# Reading a designed interface on a single-stranded DNA-binding protein, one mutation at a time

The target is a single-stranded DNA-binding protein from the Bacteroidota/Chlorobiota group.

Target sequence: MALSLNKVMLIGHLGRDAETRFSNDNSIAITSFAIATSRSSKGKDGNWVNESTWHNIVGFNLNDWVRDGLKKGTRVYVEGRIQIRDYTKQDNTPGRVFEIIAERIQLVDKKTDSEPSPFEAYGGGNSTGNPPTESGPGQTPPDEDLPF

Starting binder: GAGELEALIRRLRREYGGFMDRLYRRARRIIRAGRRRELRRFARRAARYFLENPEAFLAFVLLHEAARQERGPDEEASEAHTAVMIEYLLLQDQ

This is the structural model for those sequences.
């Protein structure tokens, strides 16, 4: 069979709380929200220009803890597929909506400012005296079969 | 067309499949040990490598998706893949 790919990966912030509704037969919880992504680029004059894009996200039957965390200002990773739907508006004119159907959503608590420094022999856990087989800082060399 | 995507995936699997197997094997060990900070550090190292090696990154994305379509969901693989993608996107945002 022919393989095709429709995949989007985004990280952004919610502009308002997500909303959840149920299908007509109450069998499916449908959660809708929008996230903003920003892109900076250098303009022709050398000044930086910021552009924000809002992405409409639809998730189905999300876990309660994910749903509870989709609040205004929350940073979230969204992985899914693009769907473009046509529909008929209430005034009978044609409408079109661009959505991302979420396949995976993960809340991102904060930026990576807690990443350990390599300059100190810092034990993120305990430094209880075992030789370098312990998973202490600077003690975990790259896997010799990985270039990182 | 469809034949071209399949040929690309076969080439990437041939060239990067072993590398991806080792990456996921290491990540699975960390996940099973419950070491979330270590997973994040590992994912960040992988992400830095992928930022400097675009073809490897393409393989990372395409081979994961091909595996998911062929073999269905694999939660540990998905967790590892997601950890790397989050760090990759966070580093790009800087």

Everything said here about structure and binding comes from computer prediction; none of it has been measured in a laboratory.

## G1S and R41E

This variant changes two binder positions: G1S in the loop at the start of the chain, and R41E on helix 2. Honestly, the double mutant looks like a wash in the prediction, so the parent sequence stays as it was.

Position 1 has no lasting contact with the target before or after. R41 rests against the target's E115, and the new E41 touches nothing steadily. A glutamate facing a glutamate has no charge attraction to offer, which may be why that contact disappears. Elsewhere, the binder's Q69 picks up packing against the target's L3, perhaps offsetting the loss.

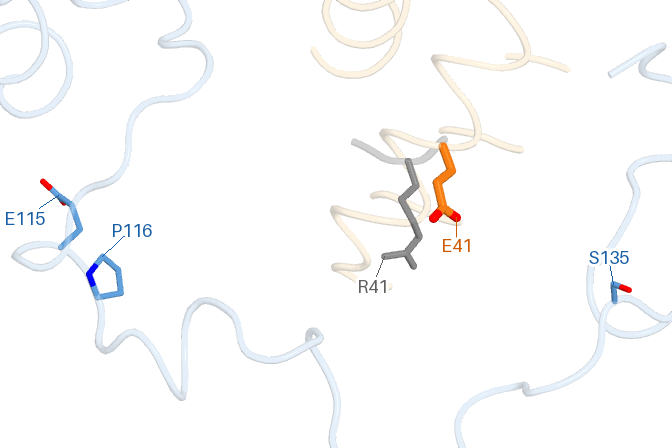
Close-up of R41E, with the old side chain in gray, the new one in orange and the target's E115, P116 and S135 in blue. Throughout, dashed lines are the polar contacts of just the one model drawn; the text follows the consensus of the predictions, so the two can differ.

## E75S and L90A

Both mutations sit on helix 4 of the binder: E75S and L90A. Predicted effect on affinity, E75S with L90A: detrimental. Neither is kept.

In the parent sequence, E75 forms a salt bridge with the target's R104, while L90 packs against the target's I11 and R75. The model finds no reliable placement for this variant, so its new contacts can't be read. A plausible inference is that serine gives up the charge and alanine gives up greasy surface, but the two losses arrive together and can't be weighed separately.

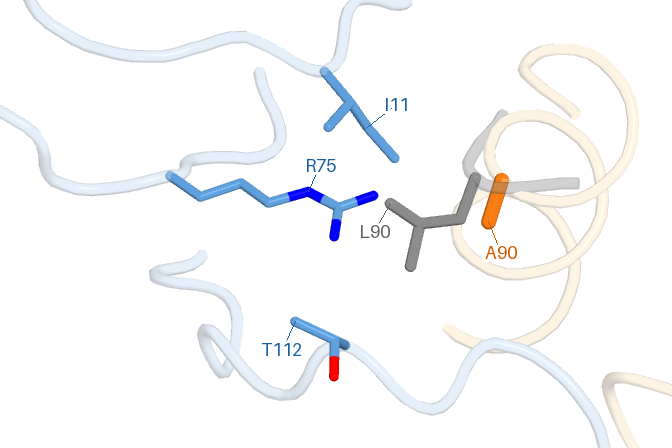
Close-up of L90A, with the target's I11, R75 and T112 drawn.

## R37Y, S78A and H81F

Three mutations come together here: R37Y on helix 2, and S78A and H81F on helix 4. Predicted binding strength for this variant seems higher than for the parent sequence, and all three are carried forward.

The direct changes are small. R37 grazes the target's P116, and Y37 has no steady contact. Position 78 stays at the edge of the target's R104 with either side chain. H81 brushes the target's E79, and F81 brushes both E79 and Y77. The clearer gains lie on helix 1, where the binder's R26 now packs against the target's E144 and R29 forms a salt bridge with it. Those opposite charges may help, though which mutation brings them about is unknown.

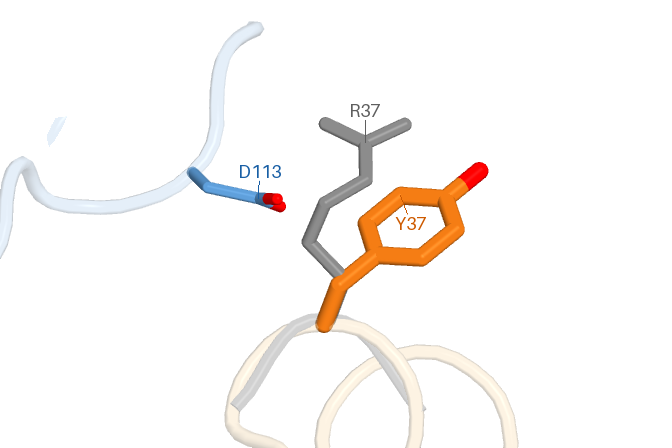
Close-up of R37Y, with the old binder laid onto the new pose and the target's D113 drawn.

## Y37R and R68E

This variant returns position 37 to its original arginine with Y37R, and reverses a charge on helix 3 with R68E. Together, applied to this binder, they yield a looser predicted binder of the target, and the parent sequence is unchanged.

Position 37 makes no steady contact as tyrosine or as arginine. R68 does more: it forms a salt bridge with the target's E103, despite sitting near the like-charged K7. E68 holds on to neither neighbor. An acid cannot pair with E103, so the lost salt bridge is a likely contributor, but Y37R may matter too.

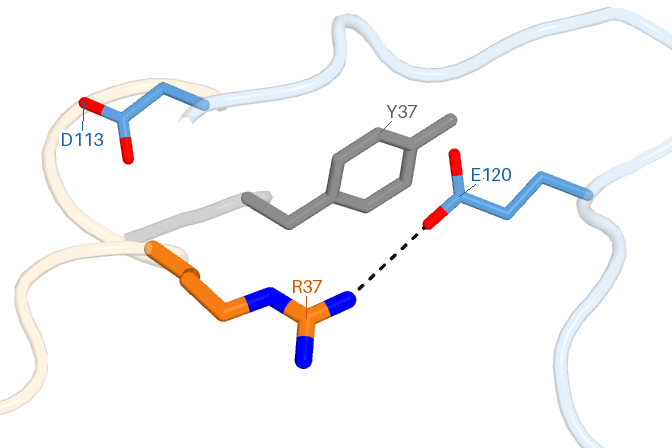
Close-up of Y37R, with the target's D113 and E120 drawn.

## R41E

Here R41E returns, alone this time, on a parent sequence that already carries Y37, A78 and F81. Probably, R41E leaves the binder gripping the target more tightly, as far as the prediction goes, and E41 is carried forward.

The contacts don't explain it. In this parent sequence R41 no longer has a steady partner on the target, and E41 finds none either. The same mutation looked neutral beside G1S in the starting design, so its predicted value may depend on the surrounding sequence.

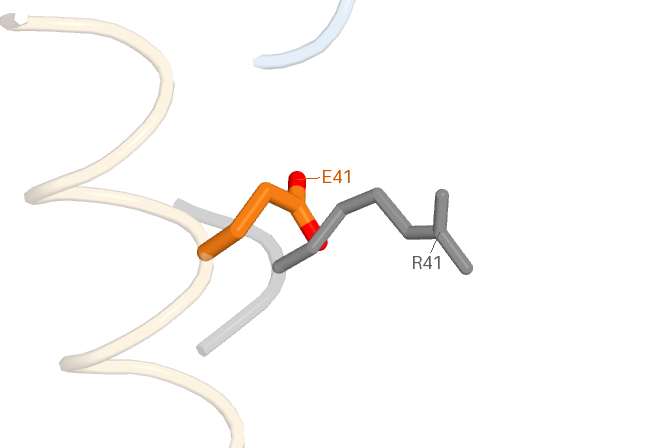
Close-up of R41E in the updated parent sequence, where no target residue is close enough to be drawn.

## T82S

T82S trims a single methyl group from a helix 4 side chain in the middle of the interface. Honestly, the T82S mutant looks like a wash in the prediction, and the parent sequence keeps its threonine.

T82 packs against the target's Y77, R104 and Q106, and hydrogen-bonds to R104. S82 packs only against Y77, but it hydrogen-bonds to both R104 and Q106. The smaller residue touches less and keeps its polar hydroxyl, so one plausible reading is that lost packing and the added hydrogen bond roughly cancel.

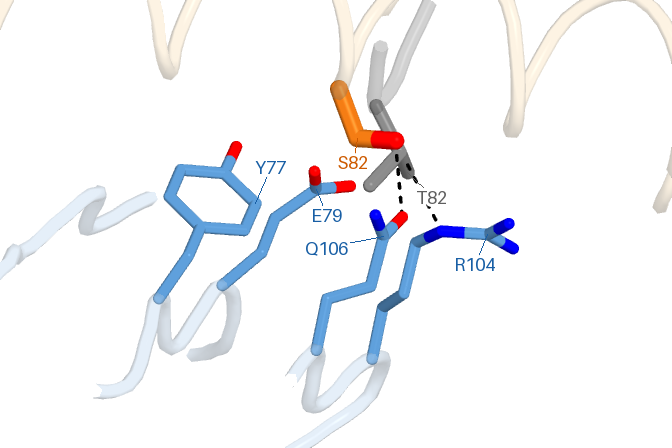
Close-up of T82S, with the target's Y77, E79, R104 and Q106 drawn.

## T82S and Q92L

T82S is tried again, now joined by Q92L further along helix 4. Predicted effect on affinity, T82S with Q92L: beneficial. Both mutations enter the parent sequence.

S82 behaves as it did alone, packing against the target's Y77 and hydrogen-bonding to R104 and Q106. Position 92 has no steady contact with the target as glutamine or as leucine. Since T82S by itself looked neutral, the gain seems to need Q92L, either on its own or in combination. The contacts give no reason why.

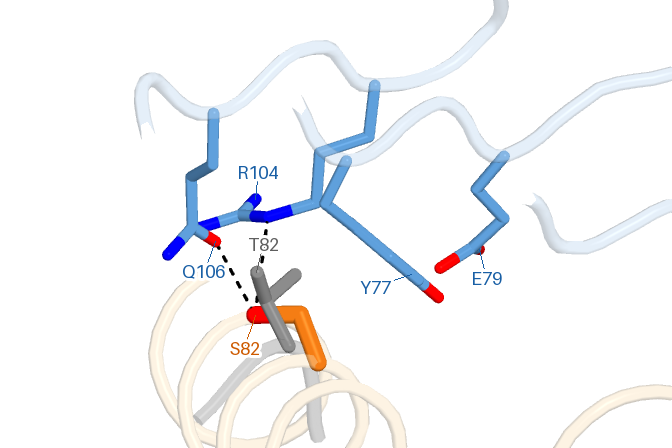
Close-up of T82S in the variant that also carries Q92L, with the target's Y77, E79, R104 and Q106 drawn.

## F19Q and A78G

This variant swaps an aromatic residue on helix 1 for a polar one, F19Q, and shaves helix 4 with A78G. Its predicted binding strength seems lower than for the parent sequence, and neither mutation is kept.

F19 packs against three residues in the target's C-terminal tail: L146, P147 and F148. Q19 keeps only P147. Position 78 still just grazes the target's R104. The binder's R22 and R26 gain packing against L146 and P142 of the target, while E6 loses its contact with L3. Glutamine is a poor match for such a greasy patch, which probably hurts, though A78G can't be ruled out as a contributor.

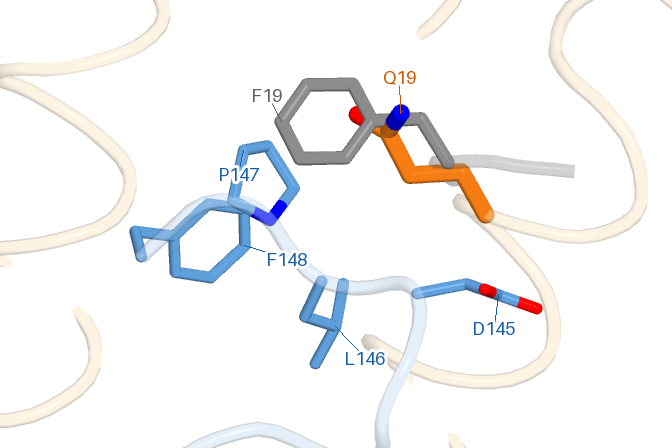
Close-up of F19Q, with the target's D145, L146, P147 and F148 drawn.

## E65F

E65F replaces an acid on helix 3 with a large aromatic ring. Applied to this binder, E65F yields a looser predicted binder of the target, so E65 stays.

E65 packs against the target's L5 and K7 and forms a salt bridge with K7. F65 still packs against K7, and adds the target's M9 and E79, but it has no charge with which to pair the lysine. The whole binder also shifts in the model, with R29 and R68 forming salt bridges to the target's D143 and E79. These new contacts don't appear to make up for the old arrangement; the missing charge pair is a reasonable suspect.

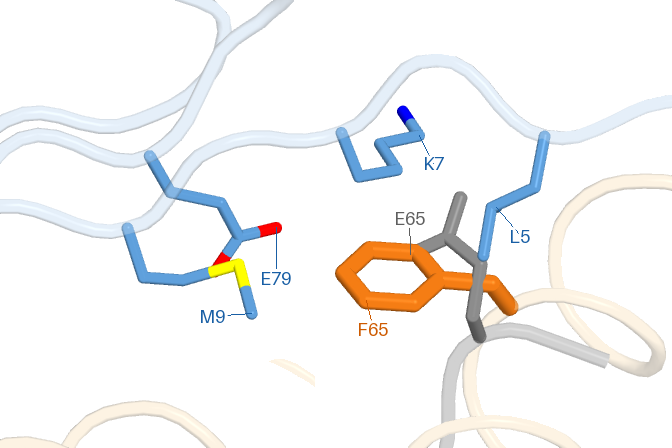
Close-up of E65F, with the target's L5, K7, M9 and E79 drawn.

## Y37F and L58R

Two mutations away from the main contacts are paired here: Y37F on helix 2 and L58R on helix 3. Probably, the pair leaves the binder holding the target more tightly, according to the prediction, and both are carried forward.

Neither position has a steady contact with the target before or after. The one visible gain is on helix 1, where the binder's R22 now packs against the target's E144. Opposite charges there may help a little, but the contacts don't show how either mutation would produce the change, or which one matters.

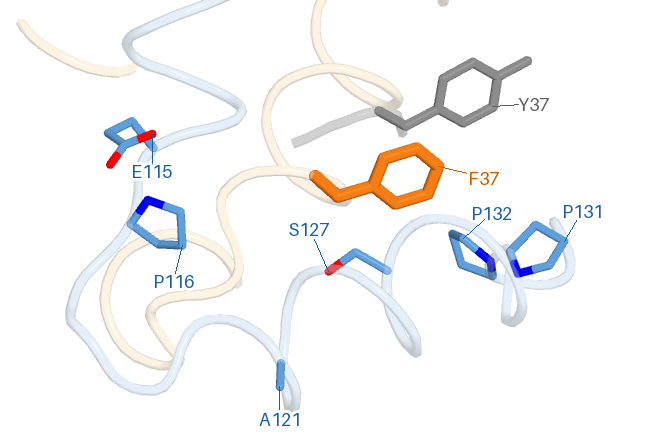
Close-up of Y37F, with the target's E115, P116, A121, S127, P131 and P132 drawn.

## R45A and I86A

Two contact residues are cut back to alanine: R45A on helix 2 and I86A on helix 4. Honestly, this double mutant looks like a large step backward in the prediction, and the parent sequence is unchanged.

R45 lies against the target's F148. I86 packs against the target's Y77, Q106 and V108. With both shortened, the model no longer settles on a trustworthy placement, so there are no new contacts to compare. Losing side-chain bulk at two contact points is the likely cause, but the variant can't say which loss costs more.

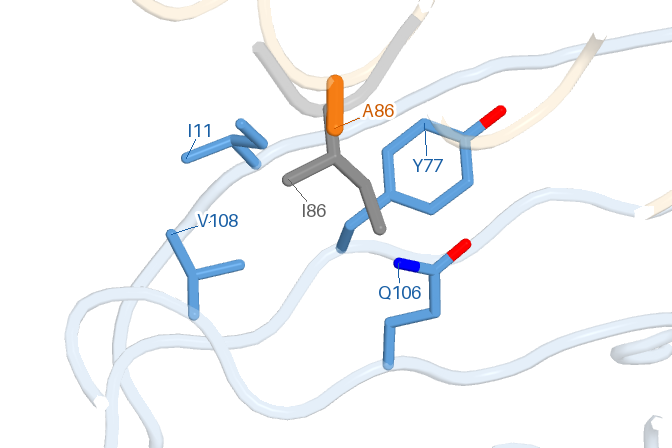
Close-up of I86A, with the target's I11, Y77, Q106 and V108 drawn.

## A46V and R68H

This variant adds bulk on helix 2 with A46V and changes helix 3 with R68H. Predicted effect on affinity, A46V with R68H: detrimental. Neither is kept.

V46 still packs against the target's F148, as A46 does, but the binder's L23 loses its own contact with that phenylalanine. H68 has no steady contact, so the salt bridge between R68 and the target's E103 is gone. R26 also loses its salt bridge with the target's E144. Histidine carries positive charge less dependably than arginine, which could weaken position 68, but the extra bulk at 46 may share the blame.

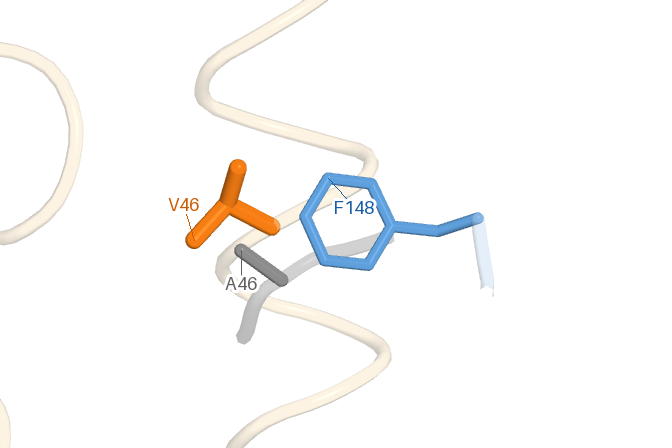
Close-up of A46V, with the target's F148 drawn.

## E65P

Position 65 on helix 3 is revisited with E65P. Predicted binding strength for this variant seems far lower than for the parent sequence, and E65 stays again.

P65 keeps none of the glutamate's contacts with the target's L5 and K7. The binder shifts in the model, R68 loses its salt bridge with the target's E103, and R22 loses its packing against E144. S82 gains a hydrogen bond to the target's E79. Proline both removes the charge and tends to disrupt helices, so the damage may well reach beyond this one side chain.

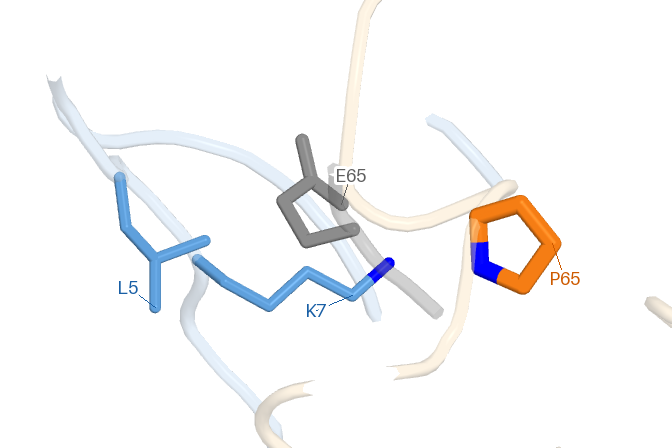
Close-up of E65P, with the target's L5 and K7 drawn.

## I9L, L62K and Q69L

Three mutations fall near the start of the target chain: I9L on helix 1, and L62K and Q69L on helix 3. Together, applied to this binder, they yield a much looser predicted binder, and none is kept.

I9 and L62 only graze the target's L3 and L5, and their replacements hold no steady contact. Q69 makes a hydrogen bond to the backbone of the target's S4, while L69 merely brushes that residue. Leucine's side chain cannot hydrogen-bond, so that loss probably counts, though its share is unclear. New packing by the binder's R29 and F37, against the target's P141 and P116, doesn't rescue the prediction.

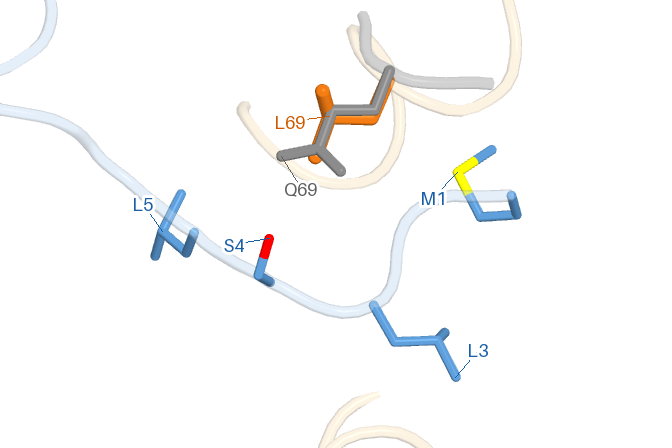
Close-up of Q69L, with the target's M1, L3, S4 and L5 drawn.

## R36P, E75A and E79R

This variant combines R36P on helix 2 with E75A and E79R on helix 4. Probably, the trio leaves the binder holding the target much less tightly, by prediction, and the parent sequence stands.

P36 brushes the target's Y122, where R36 has no steady contact. A75 loses the salt bridge with the target's R104. Position 79 grazes that same arginine, now with a like charge. On helix 1, R26 and R29 lose their contacts with the target's E144. The charge changes around R104 look unfavorable, but a proline within a helix could also be responsible.

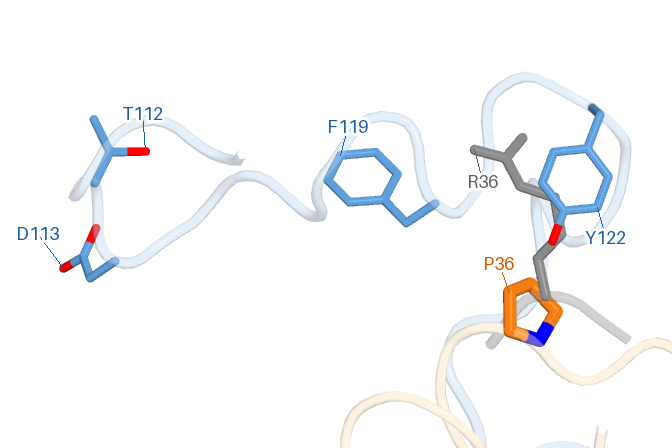
Close-up of R36P, with the target's T112, D113, F119 and Y122 drawn.

## R36Q

R36Q changes the same helix 2 position on its own, to a neutral polar residue. Honestly, the R36Q mutant looks like a wash in the prediction, and R36 remains.

R36 has no steady contact with the target, and Q36 only brushes P116. With so little at stake here, losing the positive charge plausibly costs nothing noticeable.

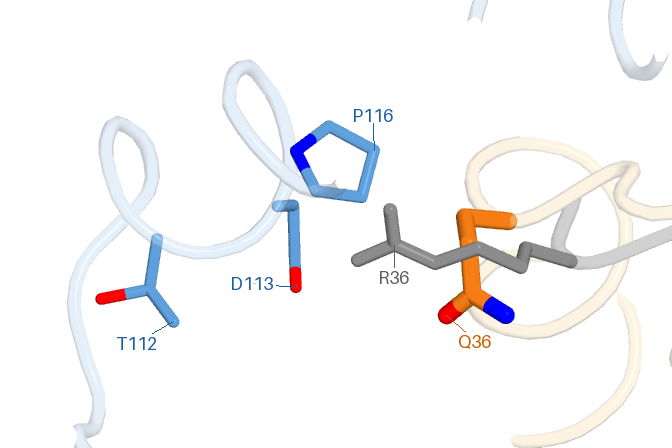
Close-up of R36Q, with the target's T112, D113 and P116 drawn.

## L90A

L90A, seen earlier beside E75S, is now tested alone on helix 4. Predicted effect on affinity, L90A: strongly detrimental. The leucine stays.

L90 packs against the target's I11 and R75. A90 contacts the target's R85 instead, as the binder shifts in the model. M85 loses its packing against the target's M9, and R22 loses E144. Alanine offers much less greasy surface than leucine, which may be too little to hold this end of the helix in place.

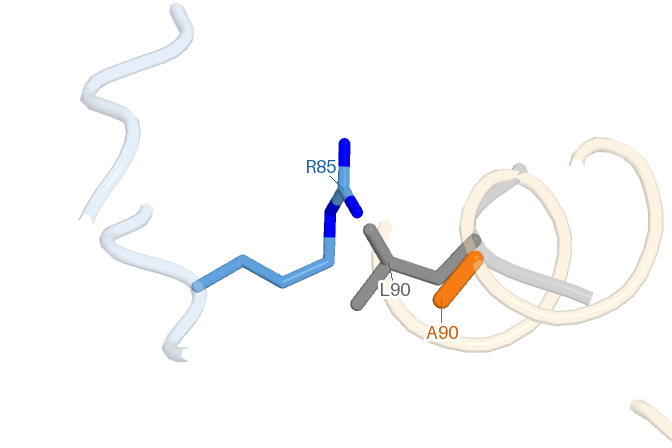
Close-up of L90A, with the old binder laid onto the new pose and the target's R85 drawn.

## The best design

The best design is the parent sequence that emerged from Y37F and L58R. Relative to the start it carries R37F, R41E, L58R, S78A, H81F, T82S and Q92L, and its predicted binding is far stronger.

Final binder: GAGELEALIRRLRREYGGFMDRLYRRARRIIRAGRRFELREFARRAARYFLENPEAFRAFVLLHEAARQERGPDEEAAEAFSAVMIEYLLLLDQ

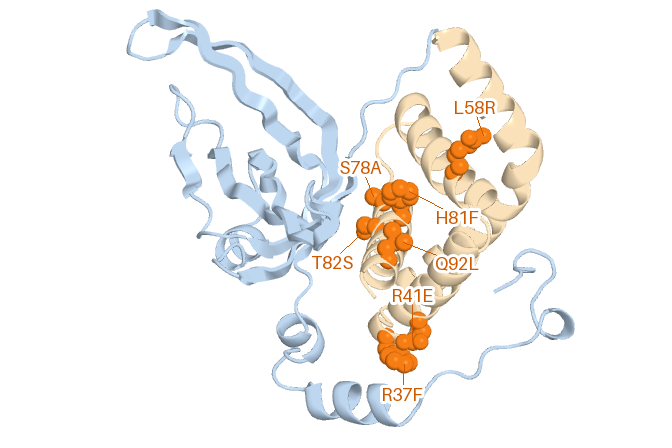
The whole final complex, with the target in pale blue, the binder in pale orange and the side chains that differ from the start as orange spheres.

## What this target wants from a binder

The predictions favor greasy side chains on helix 4, facing the target's strands. L90 has the clearest support, since alanine there is strongly unfavorable on its own. I86, M85 and L89 pack nearby; only I86 was changed, and only together with R45.

The target's C-terminal tail favors a mixed surface. F19, L23, F42, A46 and Y49 cover its L146, P147 and F148, while arginines on helix 1 suit its acidic D143, E144 and D145. Replacing F19 with a polar residue looks unwise, although that test included a second mutation.

Charge placement matters too. At position 65, an acid facing the target's K7 is favored: phenylalanine and proline each look worse alone. R68 facing E103, E75 facing R104 and Q69 reaching the backbone of S4 all appear worth keeping, but each was changed only in company. S82 is an acceptable polar contact, roughly equal to threonine by itself.

Away from the contacts, there is more freedom. R36 tolerates glutamine, and aromatic residues at 37 and glutamate at 41 appear in improved variants without a contact to explain them. The things to avoid are trimming the greasy core, removing or reversing paired charges, and placing proline within a helix.